Redesigning a nanobody against a HigA antitoxin

Our target was a HigA family addiction module antitoxin from an unclassified Terasakiella, or possibly one domain of that protein.

Its sequence was: MTQDIIRREDLHKIDFSDICDGGTLVPVHPGEIILEDFLKPLDMTPYRLAKELHVPVNRMTAIVNGERAVTVDTGMRLSKFFGTTVEFWLRLQNAYDMSVTKVDLSKITPCNETAIQ

The starting nanobody, 124 residues long, was: QVQLVESGGGLVQAGGSLTLSCVASGRTSSIKTMGWFRQAPGKEREFVAAINLRYGNTNYADSVKGRFTISRDDAKNTVYLQMNSLKPEETAVYYCAAGRSGALARREDYWDYWGQGTQVTVSS

Predicted starting complex, target first:
């Protein structure tokens, strides 16, 4: 898993304990955070958010439904609108990706473990 | 119902420092953000700084970046505004605000609860 490669110190800049649930990663797509922590308390629809961010409505609904990633472009727009940092959204997406990504690493040999002769 | 009480205002000379505090009480589990606005006489209330209580990310007005720092306590019901290198034009009533969304908005209408304000006076 890619999670085994990533050091814990890379995650320490922002407190994600509620998202990661105290030592186990809970797979929370950033779209759920957008919906539950931002849109619902503001009584705002994904449609209105898409209009405010100047992005296609189907992109925003797909993100909110957990079907599409928050890219750097979308993260920058969210940060401007909601007053967050860009890193807030991108780290949320990265945490989700780490929790769900599977990669076959079996054909990769670390560069310092291969004998020359 | 959430109540906000500011403290720490007062008179300070230009270039000086002051720390404001805001304590939230009541149904504080519903608030996600706290922040500071200020209003000088004859002017509109303006955004100063805000913090997300859960995640700790912050937003600052451009005029205060690098000089003001917002922080939160471990219980996440008190925020502090450390104000350094104060200027006379920063004389104002400083209001604490709290919001039920994660937005660190510069607009007042995104904020659900307001304190009574504390006077800060920066003398030349």
């Amino acid at each position: 898993m890619t999670q085994d490669i990533i050091r814990r110190e890379d995650l320490h800049k922002i407190d994600f304990s509620d998202i990661c649930d105290g030592g186990t990663l809970v797979p929370v797509h950033p779209g759920e955070i957008i919906l539950e922590d931002f849109l619902k308390p503001l009584d705002m629809t994904p449609y209105r958010l898409a209009k405010e961010l100047h992005v296609p409505v189907n992109r925003m609904t797909a993100i909110v439904n957990g079907e599409r990633a928050v890219t750097v472009d979308t993260g920058m727009r969210l940060s401007k609108f909601f007053g967050t940092t860009v890193e807030f959204w991108l780290r949320l997406q990265n945490a989700y990706d780490m929790s769900v990504t599977k990669v076959d690493l079996s054909k990769i040999t670390p560069c310092n473990e291969t004998a020359i002769q | 119902q959430v109540q906000l009480v500011e403290s720490g205002g007062g008179l300070v000379q230009a270039g000086g420092s002051l720390t404001l505090s805001c304590v939230a009480s009541g149904r504080t589990s519903s608030i996600k953000t706290m922040g500071w606005f200020r209003q000088a006489p004859g002017k509109e209330r303006e955004f100063v700084a805000a913090i997300n209580l859960r995640y700790g990310n912050t937003n600052y007005a451009d005029s205060v970046k690098g000089r003001f720092t917002i922080s939160r306590d471990d219980a996440k019901n008190t925020v502090y505004l450390q104000m350094n290198s104060l200027k006379p034009e920063e004389t104002a009533v400083y209001y604490c605000a709290a919001g039920r969304s994660g937005a660190l908005a510069r607009r007042e209408d995104y904020w659900d609860y307001w304190g009574q304000g504390t006077q800060v006076t920066v003398s030349s």

The site on the target was largely helical. It offered acidic Asp18, Asp37 and Glu52, basic Arg48, and nonpolar Ile19, Phe38, Pro41, Leu42, Phe81, Phe82 and Phe88, with Met44, Gly83 and Thr84 in loops. The nanobody approached it mainly through its CDR2 and CDR3 loops. Residues were numbered sequentially along each chain, without an antibody numbering scheme.

Nothing was measured in the laboratory: every structure and every effect on binding was a computed prediction. At each step, a script made replacements in the best design so far, and the variant was compared with that design.

Step 1. R54Y, in CDR2, ranked worse than the starting nanobody. The binder's Arg54 had formed a salt bridge with the target's Asp37, and with tyrosine there the nanobody could not be placed reliably. Tyrosine can donate a hydrogen bond but has no positive charge, so the lost charge pairing was a likely cause. We kept arginine.

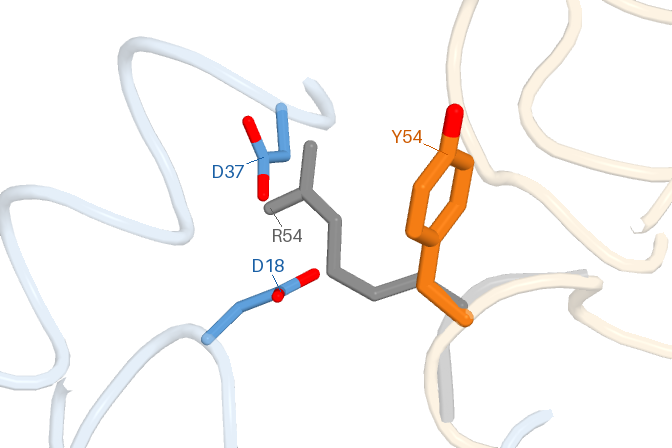
R54Y near target Asp18 and Asp37, with the variant laid onto the earlier pose and, as in all close-ups, the old side chain gray, the new one orange and target residues blue. Throughout, dashed lines are the polar contacts of just the one model drawn; only those that persist from model to model count as bonds in the text.

Step 2. R100L+S101V, in CDR3, was expected to hurt badly. The binder's Arg100 had only grazed the target's Pro41, while Ser101 rested against Pro41 and Leu42. Greasier side chains might seem suited to such neighbours, yet no dependable binding arrangement emerged. We could not tell which replacement was responsible, and neither was kept.

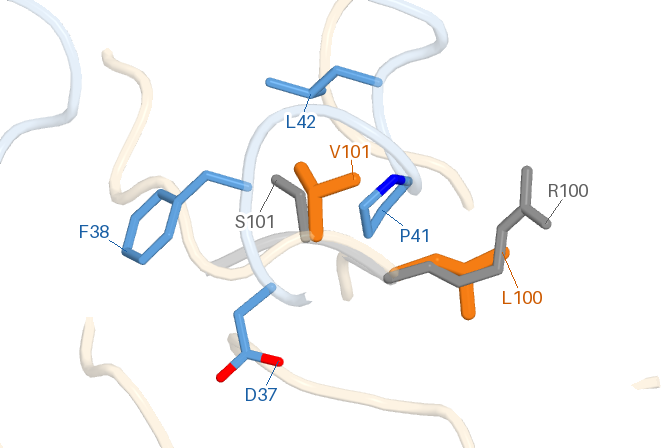
R100L+S101V, laid onto the earlier pose, with target Asp37, Phe38, Pro41 and Leu42.

Step 3. With R54K+L104M, the modelled interaction got stronger. The binder's Lys54 preserved the salt bridge to target Asp37 and also reached Asp18. In CDR3, Met104 kept the main-chain hydrogen bond to target Phe82, though not leucine's contact with Gly83, and neighbouring Ala103 settled against Phe82. Both replacements conserved the chemistry while changing the shape, which may have improved the fit. They shared the credit, and this became the best design so far.

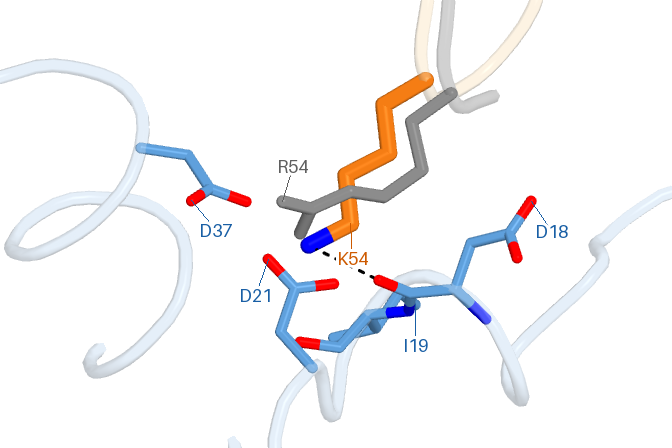
R54K with target Asp18, Ile19, Asp21 and Asp37.

Step 4. N57L, in CDR2, was predicted to stabilize the complex. In the preceding design, the binder's Asn57 had only brushed the target's Thr84 and Phe88; leucine packed against both as the nanobody shifted position. It is similar in size to asparagine but nonpolar, so it plausibly made a better partner for an aromatic ring and threonine's methyl group. Here the gain belonged to a single replacement, which we carried forward.

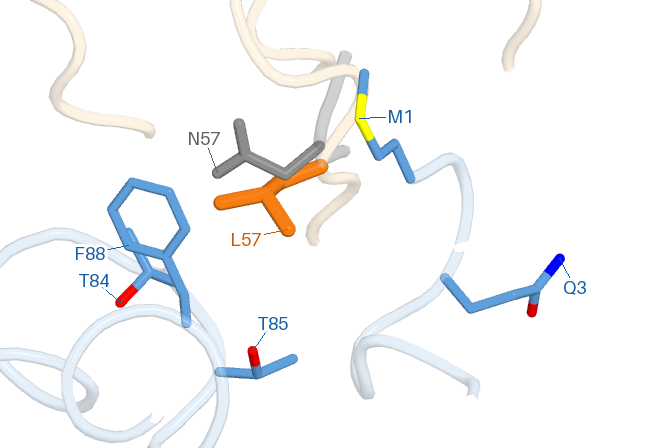
N57L with target residues including Thr84, Thr85 and Phe88.

Step 5. S101T+G102D ranked far worse. The binder's Ser101 had been hydrogen-bonding to the backbone of target Phe38 and touching Leu42, while Gly102 made a main-chain hydrogen bond with Asp37. The variant's placement was uncertain. Threonine's extra methyl may have crowded the loop, or the new aspartate may have been repelled by Asp37. We dropped both.

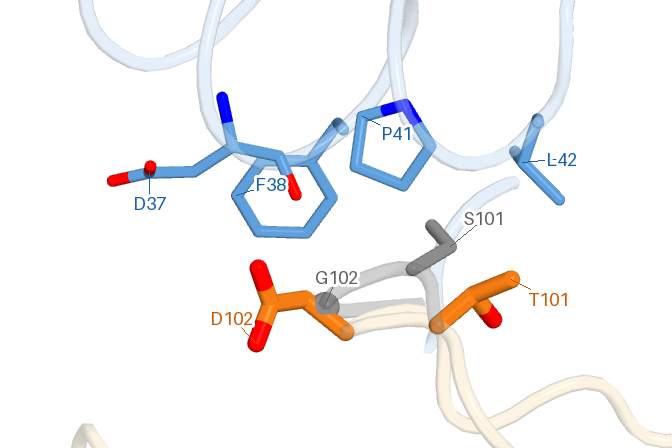
S101T+G102D with target Asp37, Phe38, Pro41 and Leu42.

Step 6. The K54V+S101W variant was expected to be a much weaker binder. The nanobody moved: its Val54 lay against target Gly83, its Trp101 met Phe88 and Arg91 and made a main-chain hydrogen bond with Thr85, and its Asp109 touched Leu25. Gone were Lys54's salt bridge to Asp37 and Ser101's bond to Phe38. The new contacts apparently could not compensate, and the variant was set aside.

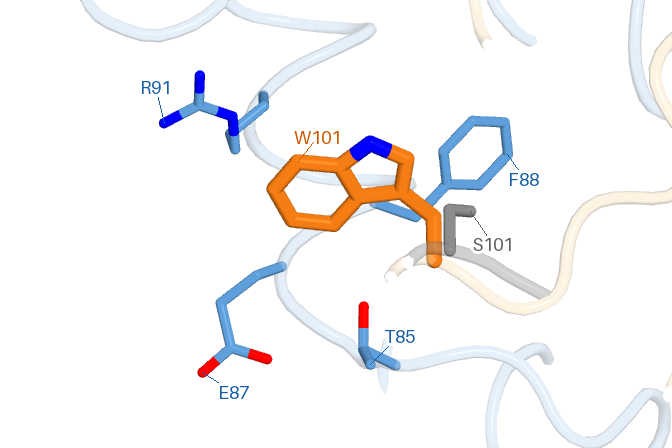
S101W, with the old binder laid onto the new pose, near target Thr85, Glu87, Phe88 and Arg91.

Step 7. T58E+M104H was predicted to destabilize the complex severely. The binder's Thr58 had made only slight contact with target Gly83, but Met104 by now lay against Gly83 and Thr84 while bonding to the Phe82 backbone. The variant had no well-defined position on the target. A polar ring may have been a poor substitute for flexible methionine, although the added negative charge could also have mattered. Neither replacement stayed.

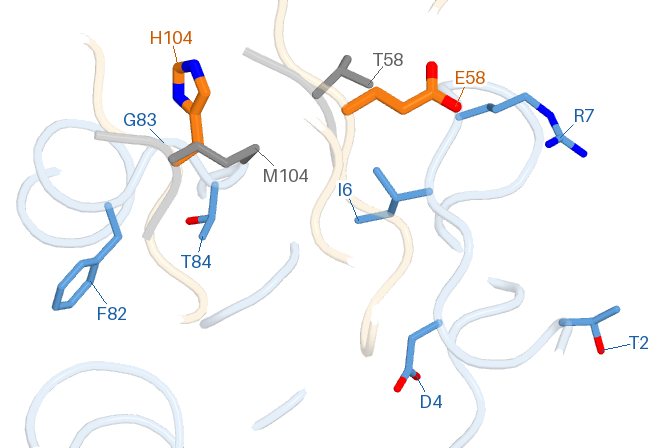
T58E+M104H with target residues including Phe82, Gly83 and Thr84.

Step 8. For N59L+S101P, the modelled interaction got much weaker. The binder's Asn59 had rested on target Gly83, and Ser101 on Leu42 with its hydrogen bond to Phe38; afterwards there was no trustworthy arrangement to inspect. Proline lacks both a hydroxyl and a backbone NH, and it restricts loop shape, so it was a plausible culprit. Leu59 was not tested separately, and we discarded the pair.

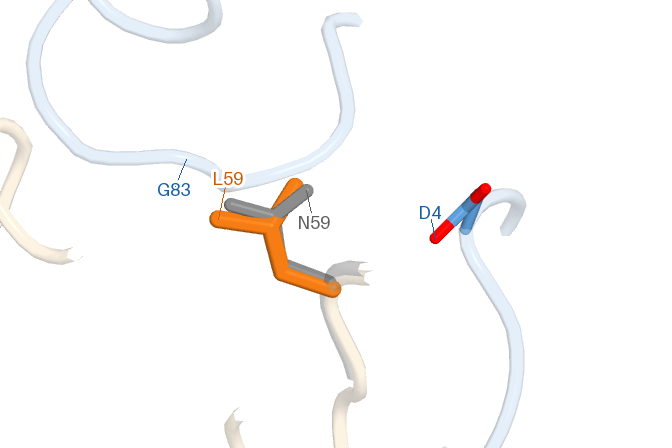
N59L, laid onto the earlier pose, near target Asp4 and Gly83.

Step 9. L57Y+Y110V was expected to hurt a great deal. The binder's Leu57 had fitted against target Thr84 and Phe88, while Tyr110, in CDR3, skimmed Leu42, Met44, Glu52 and Phe81. The prediction no longer settled on a convincing complex. Tyrosine may have been too bulky at 57, or valine too short at 110, so the best design so far stood.

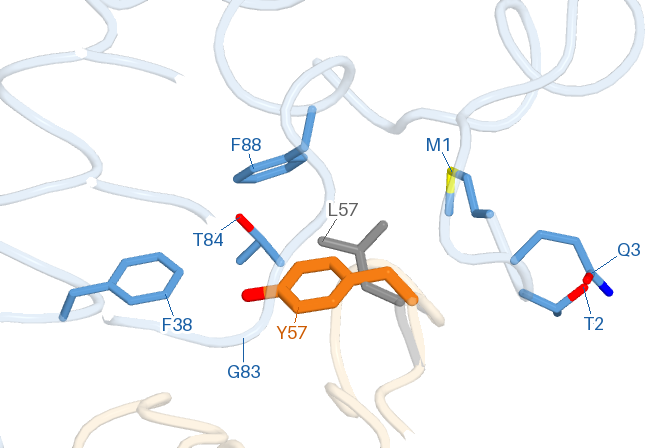
L57Y, laid onto the earlier pose, with target residues including Gly83, Thr84 and Phe88.

Step 10. L57F+M104N ranked much worse. In a shifted complex, the binder's Phe57 still touched target Thr84 and Phe88, and Tyr55 gained a contact with Ile19. Asn104 retained the Phe82 backbone bond and the Gly83 contact, but lost Thr84. Such modest changes did not explain so large a drop, though this step again combined a ring at 57 with polarity at 104, each seen in an earlier setback. We kept leucine and methionine.

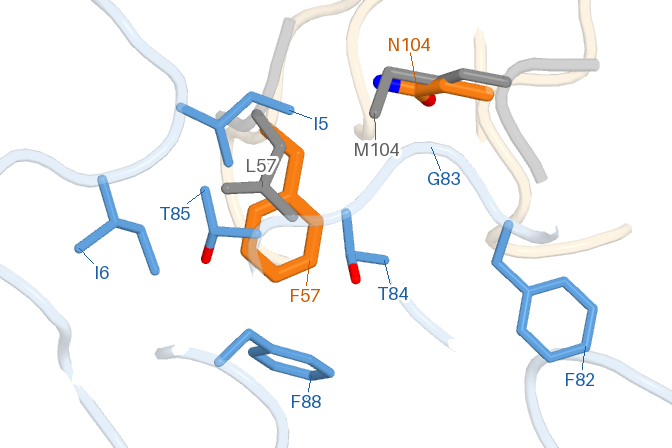
L57F+M104N with target Phe82, Gly83, Thr84 and Phe88 among the residues drawn.

Step 11. With K54Y+G102N, the nanobody was expected to be a weaker binder. Its Tyr54 found no lasting partner, giving up the salt bridge to target Asp37. Asn102 kept the main-chain bond to Asp37, added another hydrogen bond to that backbone, and lay against Asp37 and Phe38. As the nanobody moved, its Tyr110 met Met44 and its Arg107 approached the like-charged Arg48. Given step 1, the lost charge at 54 was the likelier cause. Neither replacement was retained.

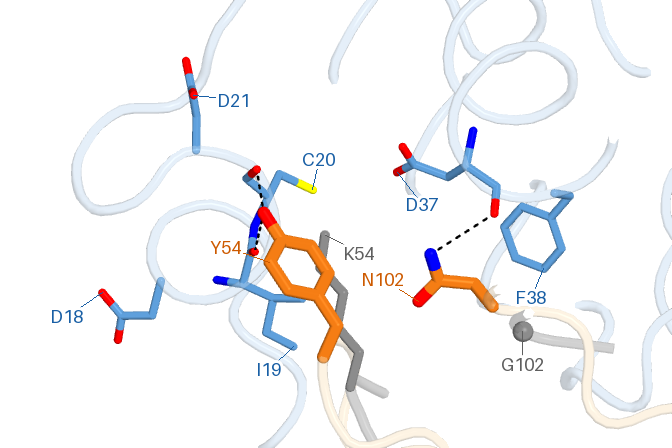
K54Y+G102N with target residues including Asp18, Asp37 and Phe38.

Step 12. Y110F left the modelled interaction about the same. Where the binder's tyrosine had made glancing contacts, phenylalanine sat more firmly against target Leu42, Met44 and Phe81. However, the nanobody shifted and its Arg107 came close to target Arg48, so repulsion may have offset the packing. The hydroxyl seemed dispensable, but with no gain we stayed with tyrosine.

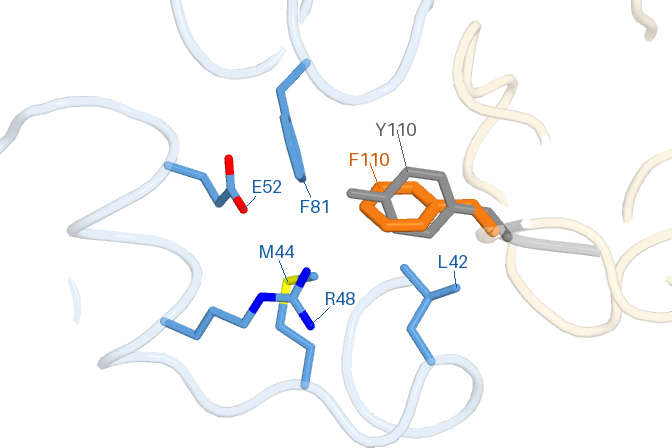
Y110F with target Leu42, Met44, Arg48, Glu52 and Phe81.

Step 13. Y55I+G102I was predicted to destabilize the complex greatly. The binder's Tyr55, in CDR2, had hydrogen-bonded to target Asp37 while leaning on Phe88, and Gly102 had held the Asp37 backbone. No reliable placement survived. Isoleucine has neither tyrosine's ring nor its hydroxyl, and its branching next to the backbone might have strained the loop at 102. Both were rejected.

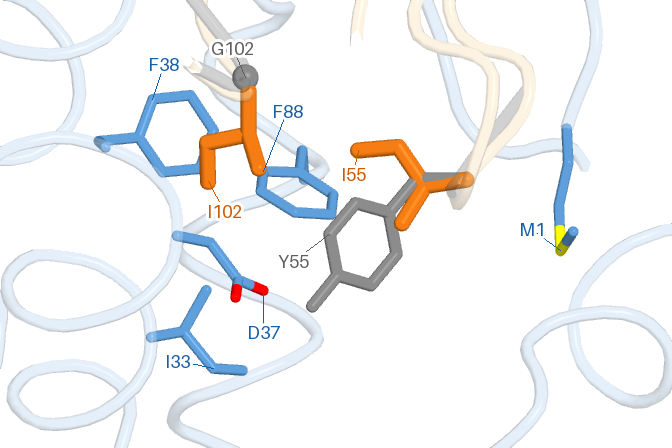
Y55I+G102I, laid onto the earlier pose, with target residues including Asp37, Phe38 and Phe88.

Step 14. Y55R+Y110K ranked far below the best design so far. The binder's Tyr55 had spanned target Asp37 and Phe88, and Tyr110 had lightly touched the patch around Leu42 and Phe81. Although Asp37 and Glu52 offered possible partners for the new positive charges, the variant could not be positioned with confidence. These largely nonpolar surroundings may have suited charged groups poorly, and both tyrosines remained.

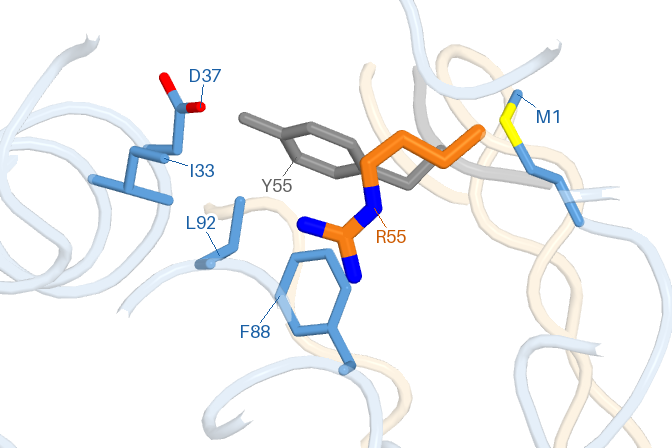
Y55R, laid onto the earlier pose, with target residues including Ile33, Asp37 and Phe88.

Step 15. S101I+Y110V was expected to give a far weaker binder. It removed the binder's Ser101, which bonded to target Phe38, and shortened the side chain facing Leu42 and Phe81. The resulting complex was too uncertain to interpret. Branched side chains at 101 had also accompanied large losses in steps 2 and 5, but Val110 had done so in step 9, leaving the cause unresolved. We kept neither.

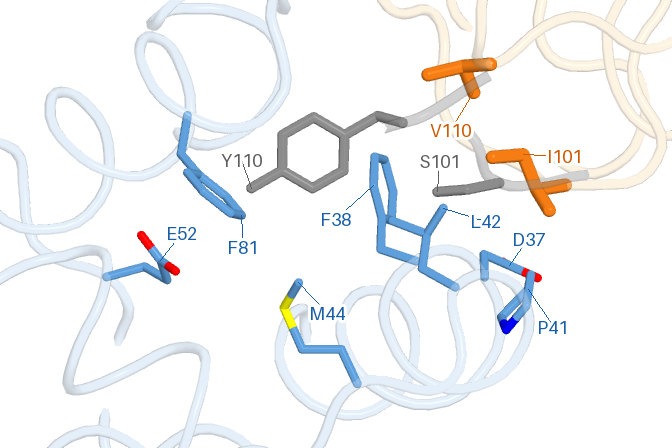
S101I+Y110V with target residues including Phe38, Leu42, Met44 and Phe81.

Step 16. S101D+G102F was expected to hurt substantially. The binder's Ser101 and Gly102 had held the backbone of target Phe38 and Asp37, and the variant yielded no credible arrangement. An aspartate side chain cannot normally donate a hydrogen bond and would bring negative charge near Asp37, while phenylalanine may have needed too much room. The pair was abandoned.

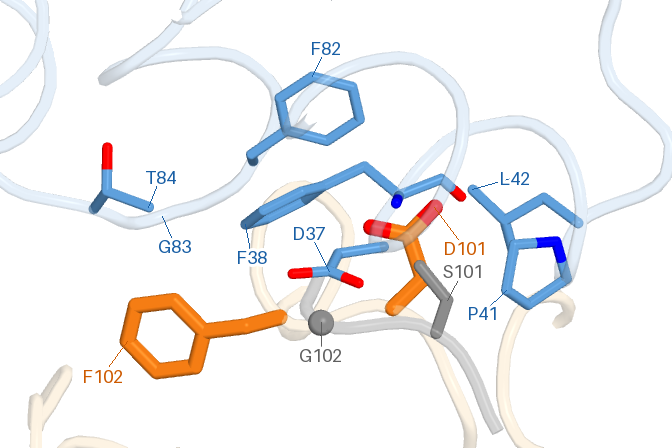
S101D+G102F, laid onto the earlier pose, with target residues including Asp37, Phe38 and Leu42.

Step 17. G102L+Y110L was predicted to stabilize the complex. The binder's Leu102 kept the main-chain bond to target Asp37 and added packing against Asp37 and Phe38, while Leu110 lightly touched Leu42, Met44, Arg48 and Phe81. The nanobody shifted, again bringing its Arg107 near Arg48, but now also into a salt bridge with Glu52. The added packing and charge pairing could both have helped, and neither replacement could claim the gain alone. We kept both.

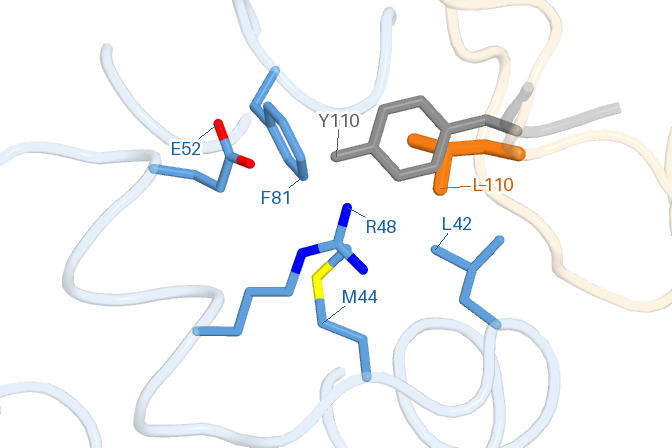
Y110L with target Leu42, Met44, Arg48, Glu52 and Phe81.

That variant was the best overall. It carried R54K+N57L+G102L+L104M+Y110L, ranked far better than the start, and had a confidently predicted interface, in which Lys54 paired with target Asp18 instead of Asp37.

Its sequence was: QVQLVESGGGLVQAGGSLTLSCVASGRTSSIKTMGWFRQAPGKEREFVAAINLKYGLTNYADSVKGRFTISRDDAKNTVYLQMNSLKPEETAVYYCAAGRSLAMARREDLWDYWGQGTQVTVSS

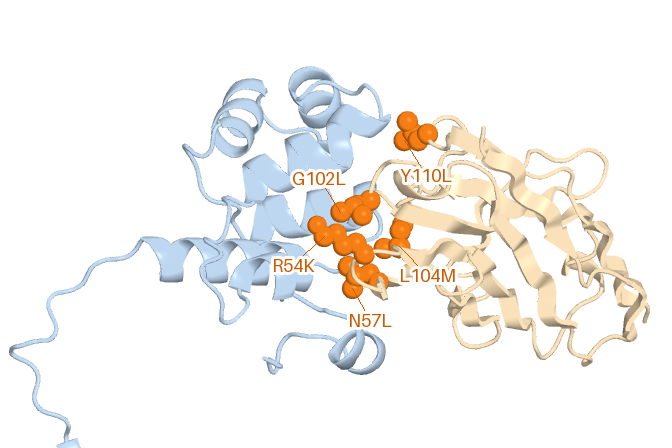
The whole final complex, with the target pale blue, the binder pale orange and side chains that differ from the start as orange spheres.

So what did this target want from a binder? In CDR2, the predictions favored a positive charge at 54, within reach of target Asp18 or Asp37. They favored tyrosine at 55 against Phe88 and, with the clearest evidence for a gain, leucine at 57 against Thr84 and Phe88. Asn59 remained beside Gly83.

In CDR3, they favored holding the target's backbone, with binder Ser101 bonding to Phe38, Leu102 to Asp37 and Met104 to Phe82, while Ala103 nestled against Phe82. Position 101 appeared to want a small hydrogen-bond donor, whereas 102 had room for leucine and 104 suited a flexible nonpolar chain. Position 110 accepted tyrosine, phenylalanine or leucine near target Leu42, Met44 and Phe81, and binder Arg107 could pair with Glu52 despite nearby Arg48.

The predictions argued against losing the charge at 54, replacing Ser101 or Tyr55, and putting rings at 57 or polar groups at 104. Aspartate, isoleucine or phenylalanine at 102, and valine or lysine at 110, also appeared only in poor variants. Except for R54Y, these warnings came from paired replacements, so they were cautions about combinations more than verdicts on individual residues.